Nanobody substitutions against a bacterial ArsR family transcriptional regulator

The surface covered by the nanobody on its target, a bacterial ArsR family transcriptional regulator, ran from a pair of helices across neighboring strands and the loop between them. It combined a hydrophobic patch with charged side chains, notably two arginines and an aspartate. All structures and outcomes here come from computed predictions of the interface, not from measurement.

Target sequence: MFAAMGTESRLRIMQRLLASHPQGLVVGEIQAALGLSGSNLSHHLDKLRIEGLVRVEREGTFLRYRANAAALQQLLAFLYAECCSRSTAVNPRAILKLNK

Starting nanobody: QVQLQESGGGLVQAGGSLRLSCTTSGFTSSIEIISWFRQAPGEEREFVGEIFWDGSSTRYADSVKGRFTISRDNAKNTFYLQMNSLKTEDTAVYYCARGYESISGDGRLYYDPWGQGTQVTVSS

Folding the sequences together gives this model.
Amino acid sequence: MFAAMGTESRLRIMQRLLASHPQGLVVGEIQAALGLSGSNLSHHLDKLRIEGLVRVEREGTFLRYRANAAALQQLLAFLYAECCSRSTAVNPRAILKLNK
Amino acid sequence: QVQLQESGGGLVQAGGSLRLSCTTSGFTSSIEIISWFRQAPGEEREFVGEIFWDGSSTRYADSVKGRFTISRDNAKNTFYLQMNSLKTEDTAVYYCARGYESISGDGRLYYDPWGQGTQVTVSS
Repeated sequence: MFAAMGTESRLRIMQRLLASHPQGLVVGEIQAALGLSGSNLSHHLDKLRIEGLVRVEREGTFLRYRANAAALQQLLAFLYAECCSRSTAVNPRAILKLNK
Repeated sequence: QVQLQESGGGLVQAGGSLRLSCTTSGFTSSIEIISWFRQAPGEEREFVGEIFWDGSSTRYADSVKGRFTISRDNAKNTFYLQMNSLKTEDTAVYYCARGYESISGDGRLYYDPWGQGTQVTVSS
């Protein structure tokens, strides 16, 4: 998940999909919003799907892309796990001890 | 260049089973699709089912749901259409095709290239 989020283009795609949640976007809407080339956009969507950050559903003659809200919540929980531990288990003075 | 070739067609009794293979090369993206279609004489090609290139998701036409299963070989070059409980109305030429999005165009799914097809004949 972190590697898939490591480019500005992929972060912008995720922002657009989250803004459209739960409806999601078809590829033409994503391209129009971001101005990426077709091959560039296809590459980023592929990486995001492989990492589970985006889900794809066949909708008639289109593919509809949606943010995987559950996967993103898990990622955010991972990022904030230290924060929650620090607010409940570690005070500022304990942090100074860890710098030793 | 993407290429597909079907094999495994033949004559089978109604109620029987047959497994078709689609050998592929040149795919580069997990969001490309392998789709199976069939065409009986005098009819348009009919969607049968599809699987994403990485094997992650499958979808089937209502006429075959529960009887047909699409799967991927662990070697990642061959996809299978397992056909069970075959009926005489399943008689057709079966094709596999690459599905892709026309991102620079209208954003729709298109199918190109197609395999050459393999005949399945279900006798009563």

Each variant was built on the template, meaning the best design up to that point, and compared with it. Target residues are marked as such, and all others belong to the nanobody.

Variant 1 carried Asp106→Tyr in CDR3, where the aspartate had only grazed target Phe62. Predicted binding was improved, and this became the template. The tyrosine lay against target Val26, Gly28 and Glu29 and made a main-chain hydrogen bond with that glycine, while Ile103 lost contact with target Ser42. The ring probably helped by covering the start of a helix, where glycine leaves room for a close approach.

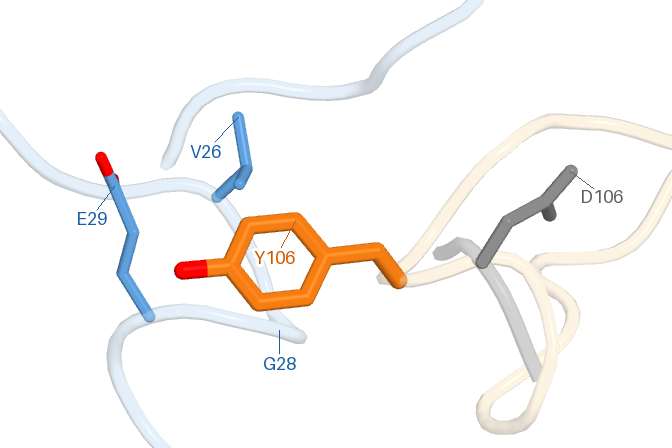
Asp106→Tyr, with the old side chain in gray, the new one in orange, and target Val26, Gly28 and Glu29 in blue. Each close-up shows one of several predicted models, with close polar atoms joined by dashes; the discussion ignores those that don't recur across predictions.

Variant 2 combined Phe52→Trp/Tyr106→Ser/Tyr111→Phe. Phe52 in CDR2 had rested on target Arg49, Val56 and Leu63, Tyr106 had covered the helix start, and Tyr111 in CDR3 had brushed target Arg58. The modelled interaction got weaker. Trp52 and Phe111 kept the same partners, but Ser106 merely skimmed target Phe62, and Ile33 came away from target Leu63. Losing the Tyr106 contacts was the likeliest cause, though it was not isolated.

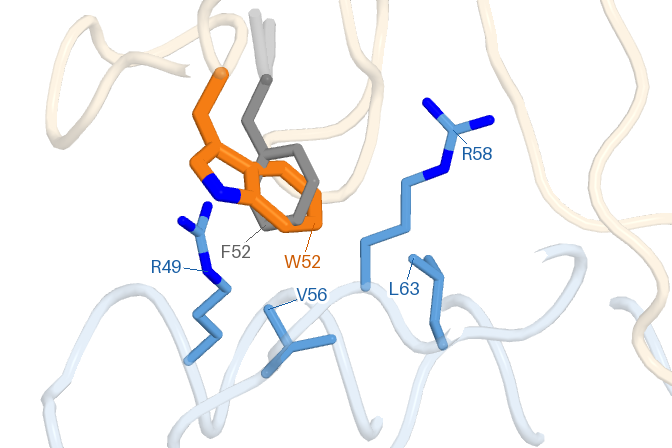
Phe52→Trp with target Arg49, Val56, Arg58 and Leu63.

Variant 3, Tyr106→Ser/Gly107→Lys, replaced the same tyrosine and the adjacent glycine, which had lightly touched target Val27, Gly28, Thr61 and Phe62. The pair was computed to be strongly unfavorable, and the nanobody could not be placed reliably. Since Ser106 had allowed a defined complex in variant 2, the lysine may have added crowding or disturbed a turn that needed glycine.

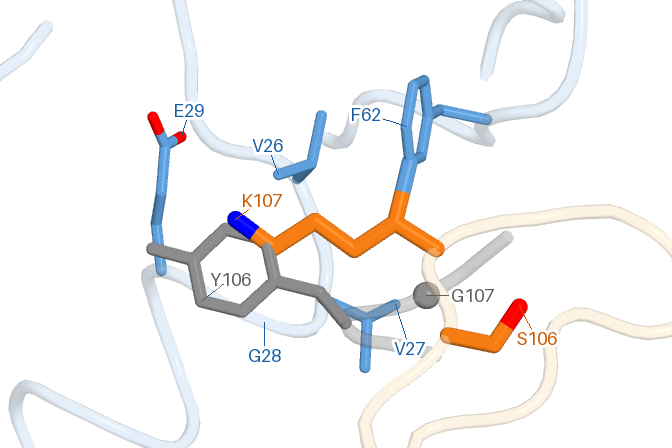
Tyr106→Ser/Gly107→Lys with target Val26, Val27, Gly28, Glu29 and Phe62.

Variant 4 introduced Ser30→Gly/Phe52→Val/Asp54→Asn. Ser30 in CDR1 had hydrogen-bonded to target Asp46 and Arg49, Asp54 in CDR2 had formed a salt bridge with that arginine, and Phe52 had lain on it and on target Val56 and Leu63. Predicted binding was greatly reduced, with no dependable arrangement of the complex. Removing a hydroxyl, a ring and a negative charge together probably stripped away much of the support around target Arg49.

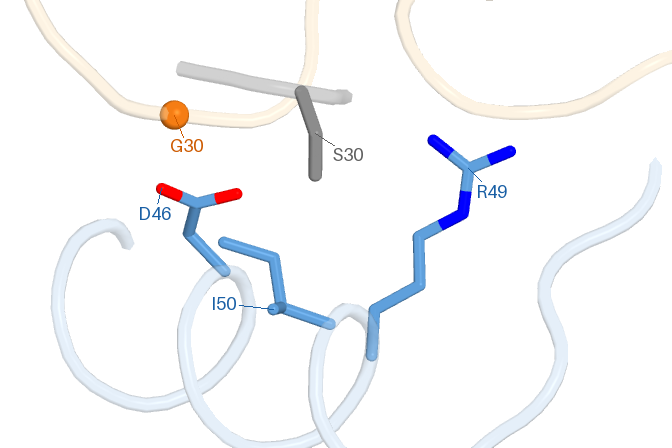
Ser30→Gly, overlaid on the template's pose, with target Asp46, Arg49 and Ile50.

In variant 5, Ser29→Asn/Ser30→Gln/Glu101→Lys altered two loops. Ser29 had made slight contact with target Asp46, beside the hydrogen bonds of Ser30. Glu101 in CDR3 had lain against target Val27, Leu63 and Tyr65, hydrogen-bonding to the tyrosine. The modelled interface deteriorated sharply, leaving the new contacts uncertain. Glutamine may have been too long for the serine's site, and lysine cannot accept a hydrogen bond as glutamate does.

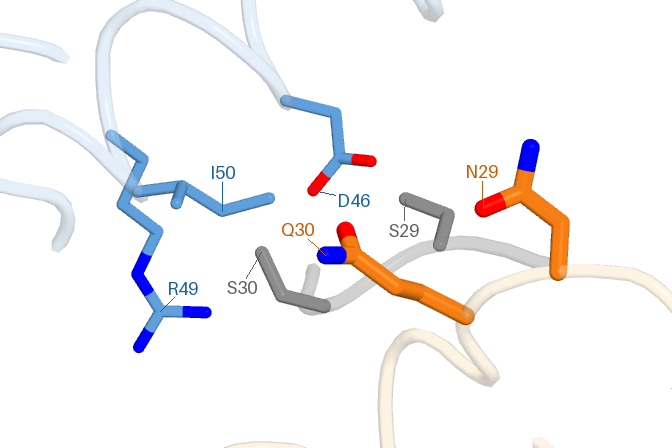
Ser29→Asn/Ser30→Gln, overlaid on the template's pose, with target Asp46, Arg49 and Ile50.

Variant 6 was Ile31→Asp/Glu101→Trp/Leu109→Val. Ile31 in CDR1 had leaned on target Arg49, and Glu101 had bonded to target Tyr65. Leu109 in CDR3 had nestled among target Arg58, Thr61, Phe62 and Leu63, pairing its backbone with the threonine's. The modelled interaction got much weaker, and no trustworthy placement emerged. Added charge at 31, bulk at 101 or shorter reach at 109 could each have contributed.

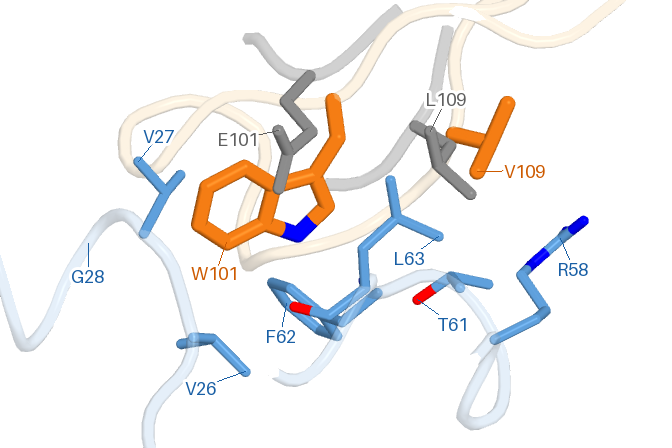
Glu101→Trp/Leu109→Val, overlaid on the template's pose, with target residues including Val27, Arg58, Thr61 and Leu63.

Variant 7 brought Ser30→Tyr/Glu101→Val/Ile103→Asn. Ser30 and Glu101 had supplied the hydrogen bonds already described, and Ile103 in CDR3 had sat against target Val27 and Gly38. The set was computed to be highly unfavorable, with the binding geometry unresolved. Plausibly the tyrosine crowded the helix, valine gave up the bond to target Tyr65, and asparagine suited a nonpolar spot poorly.

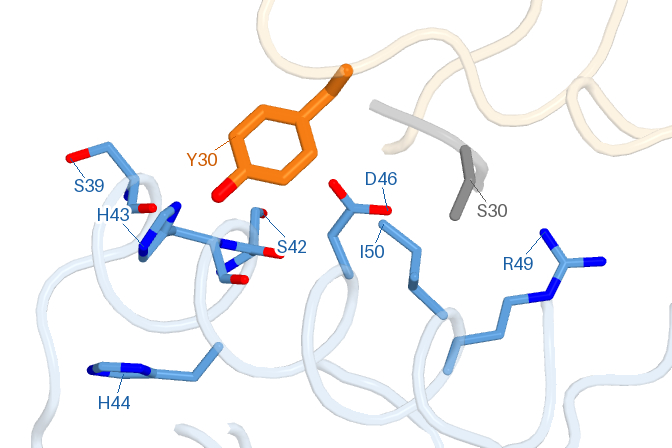
Ser30→Tyr, overlaid on the template's pose, with target residues including Ser42, His43, Asp46 and Arg49.

Variant 8 contained Ile31→Met/Gly105→Arg/Arg108→Ile. Ile31 had contacted target Arg49, while in CDR3 Arg108 had rested on target Phe62 and Gly105 had just reached it. Predicted binding was much reduced. Yet Met31 touched target Asp46, Arg49 and Tyr65, with a backbone hydrogen bond to the aspartate, and Ile108 added target Thr61. Arg105 stayed peripheral. Meanwhile target Arg49 lost its contact with Phe52 and its hydrogen bond with Ser56, which may have outweighed the gains.

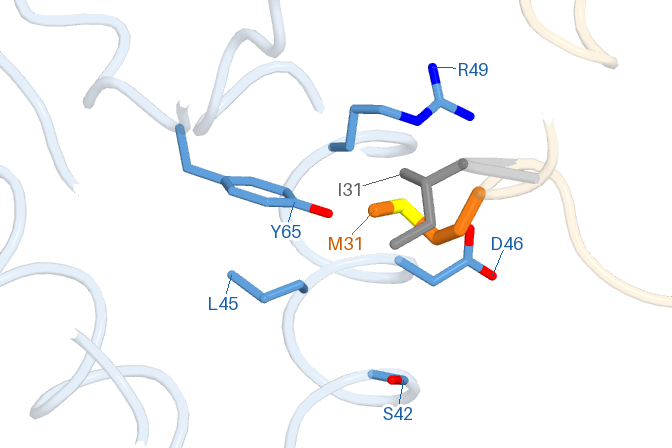
Ile31→Met with target Ser42, Leu45, Asp46, Arg49 and Tyr65.

Variant 9 paired Trp53→Tyr/Leu109→Ile. Trp53 in CDR2 had no consistent partner, whereas Leu109 had fitted against target Arg58, Thr61, Phe62 and Leu63. The modelled interface improved, and both substitutions entered the template. Ile109 kept the leucine's partners and backbone bond, Tyr53 likewise made no lasting contact, and Phe52 slipped off target Arg49. These contacts did not explain the gain.

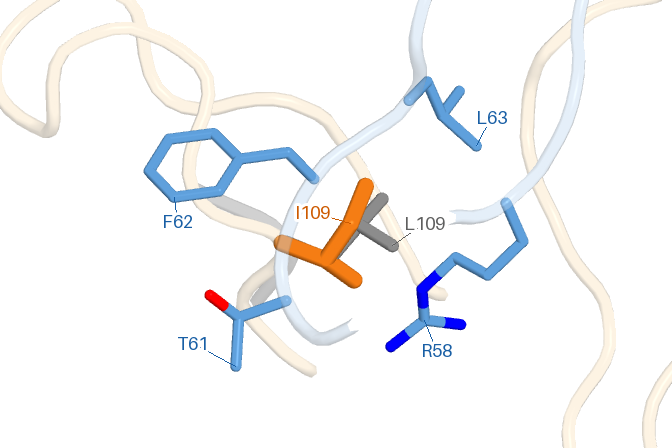
Leu109→Ile with target Arg58, Thr61, Phe62 and Leu63.

Variant 10, Ile31→Ala, shortened a side chain that now touched target Arg49 and Tyr65. Predicted binding was essentially unchanged, and the template stayed. Ala31 retained only the arginine contact, and Ser29 gained a hydrogen bond to target Asp46. The isoleucine's bulk thus seemed dispensable, or its loss was offset.

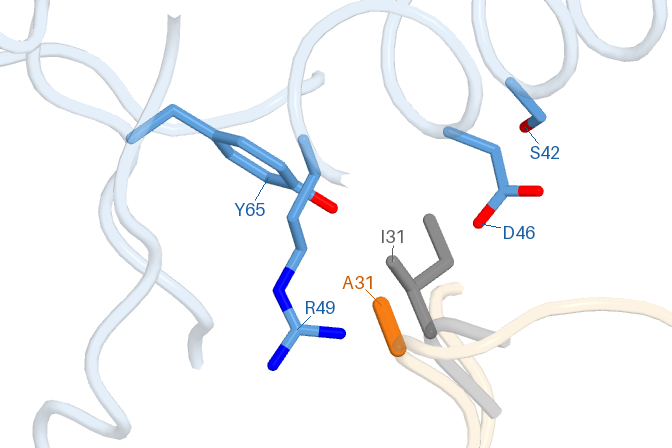
Ile31→Ala with target Ser42, Asp46, Arg49 and Tyr65.

Variant 11 carried Arg59→Glu/Tyr106→Asn/Ile109→Leu. Arg59 in CDR2 had pressed against target Arg58 despite their like charges, Tyr106 had covered the helix start, and Ile109 had held the loop around target Thr61. The modelled interaction got far weaker. Glu59 formed no salt bridge and hardly reached target Arg58, against which Glu50 now packed. Asn106 only grazed target Gly28 and Phe62, and Leu109 kept the backbone bond but lost that phenylalanine. Lost CDR3 packing probably exceeded any relief of charge repulsion.

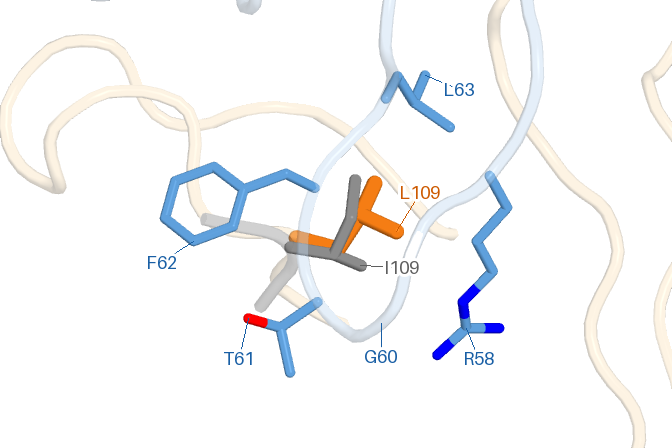
Ile109→Leu with target Arg58, Gly60, Thr61, Phe62 and Leu63.

Variant 12 made the single substitution Ser29→Thr, where the serine had brushed target Asp46. It was computed to be about neutral and was not kept. Threonine lay more fully against the aspartate, but a methyl group beside a carboxylate presumably offered little.

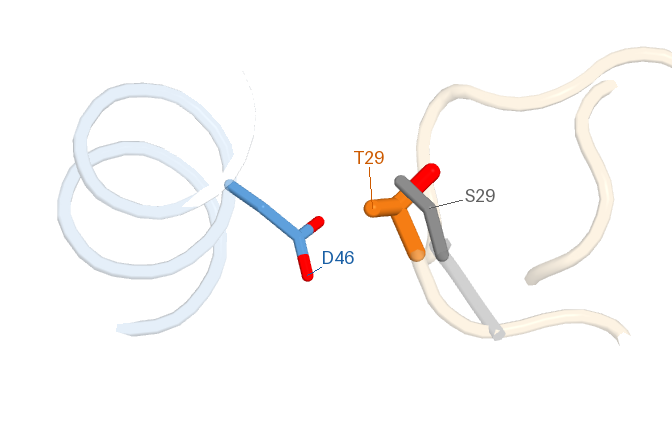
Ser29→Thr with target Asp46.

Variant 13 changed CDR1 through Ser29→Asn/Ile31→Ala/Ile33→Leu. Ser29 had skimmed target Asp46, Ile31 had met target Arg49 and Tyr65, and Ile33 had rested on target Leu63. Predicted binding was improved, and all three were carried forward. Asn29 settled against target Asp46, Ala31 kept target Arg49, and Leu33 left target Leu63 for a faint contact with target Arg58. Because Ala31 alone had been neutral, the gain likely involved Asn29, Leu33 or the combination, but the contacts gave no clear reason.

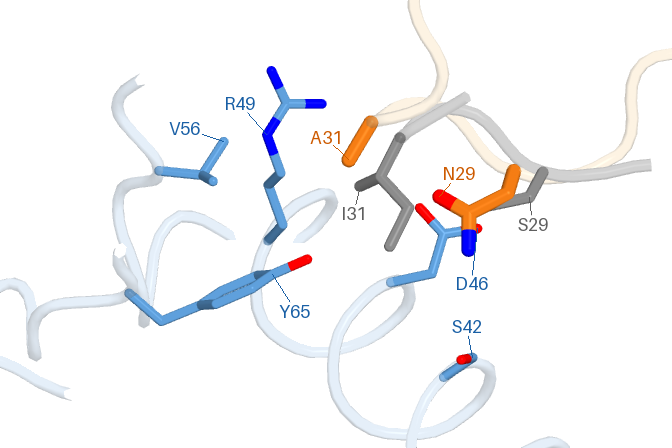
Ser29→Asn/Ile31→Ala with target Ser42, Asp46, Arg49, Val56 and Tyr65.

Variant 14 comprised Thr28→Asn/Asn29→Val/Tyr111→Glu. In CDR1, Thr28 had touched target Asp46 lightly and Asn29 more fully, while Tyr111 had hydrogen-bonded to target Arg58. The modelled interface deteriorated severely, and the nanobody's position became uncertain. Glutamate, although opposite in charge to the arginine, may have lacked the tyrosine's reach, and valine may have been a poor neighbor for the aspartate.

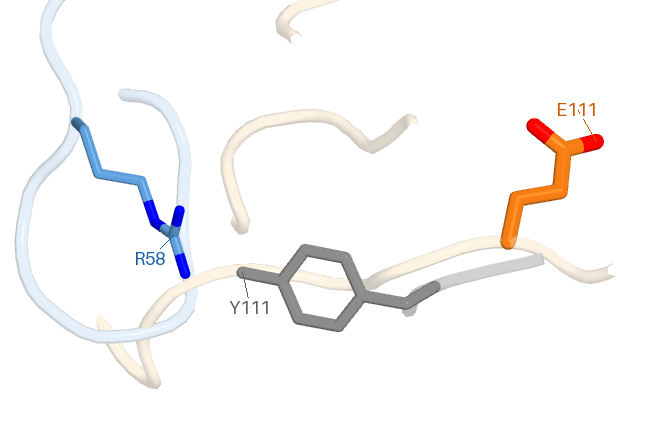
Tyr111→Glu, overlaid on the template's pose, with target Arg58.

Variant 15, Thr28→Ala, trimmed the residue at the fringe of target Asp46. The modelled interaction stayed about as strong, and the template was retained. Alanine made the same glancing contact, suggesting that the threonine side chain contributed little.

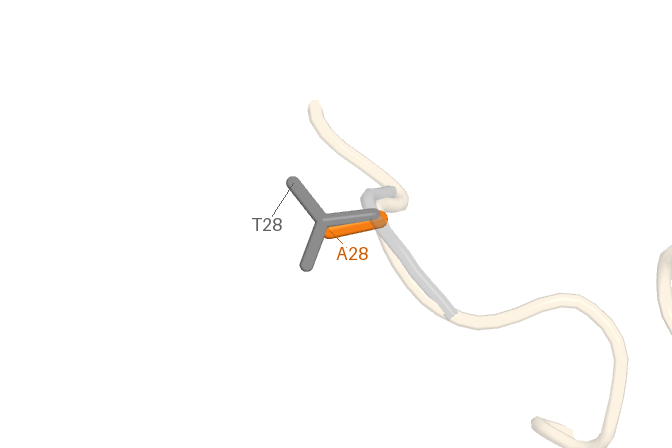
Thr28→Ala, with no target residue near enough to be drawn.

Variant 16 joined Ile109→Ser/Tyr111→Ile. Ile109 had filled the site formed by target Arg58, Thr61, Phe62 and Leu63, and Tyr111 had bonded to the same arginine. The pair was computed to be very unfavorable and gave no reliable complex. Serine offers little nonpolar surface and isoleucine has no hydroxyl, so CDR3 probably lost two neighboring holds at once.

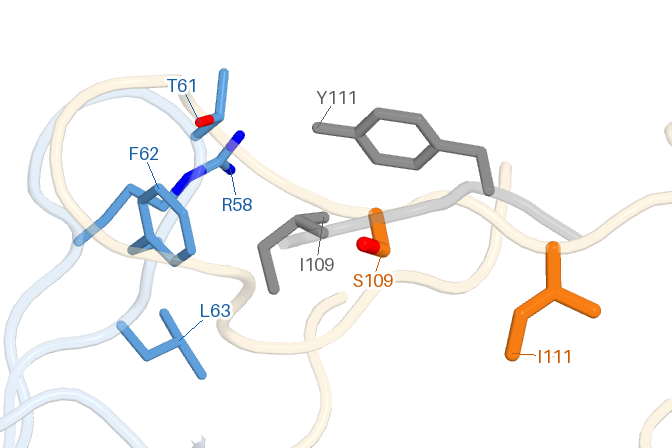
Ile109→Ser/Tyr111→Ile, overlaid on the template's pose, with target Arg58, Thr61, Phe62 and Leu63.

The best design overall was variant 13, which differed from the start by Ser29→Asn/Ile31→Ala/Ile33→Leu/Trp53→Tyr/Asp106→Tyr/Leu109→Ile. Its predicted binding was greatly improved over the starting nanobody, although its interface was modelled with only moderate confidence.

Final nanobody: QVQLQESGGGLVQAGGSLRLSCTTSGFTNSAELISWFRQAPGEEREFVGEIFYDGSSTRYADSVKGRFTISRDNAKNTFYLQMNSLKTEDTAVYYCARGYESISGYGRIYYDPWGQGTQVTVSS

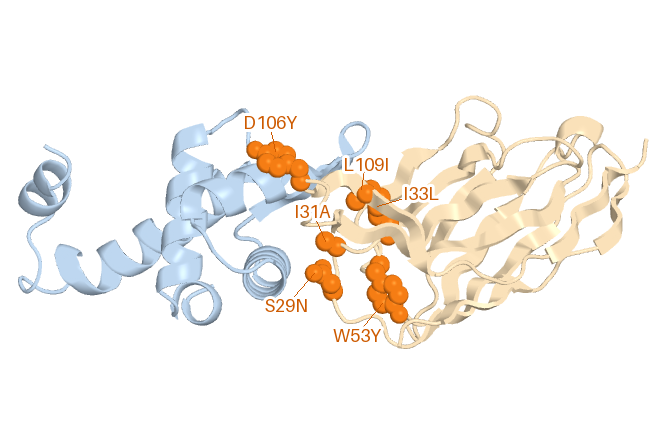
The whole final complex, with the target in pale blue, the nanobody in pale orange, and side chains that differ from the start as orange spheres.

The predictions favored tyrosine at 106, covering target Val26, Gly28 and Glu29, the only gain traced to a single substitution. They also favored designs with a sizeable aliphatic residue at 109 against the loop around target Thr61, isoleucine in the best of them. Every template kept Phe52 and Ile103 on the hydrophobic patch, along with a set of polar partners: Ser30 for target Asp46, Asp54 for target Arg49, Glu101 for target Tyr65, and Glu50 and Tyr111 beside target Arg58. Positions 28 and 31 tolerated alanine, and 29 accepted small polar residues.

The predictions disfavored small polar residues at 106, lysine in place of Gly107, shorter side chains at 109, replacement of Ser30, Glu101 or Tyr111, and disturbance of the contacts around target Arg49. Variants that placed a new glutamate near target Arg58 also fared poorly. Most of these cautions came from combined substitutions, so they mark risky changes without establishing the cost of each.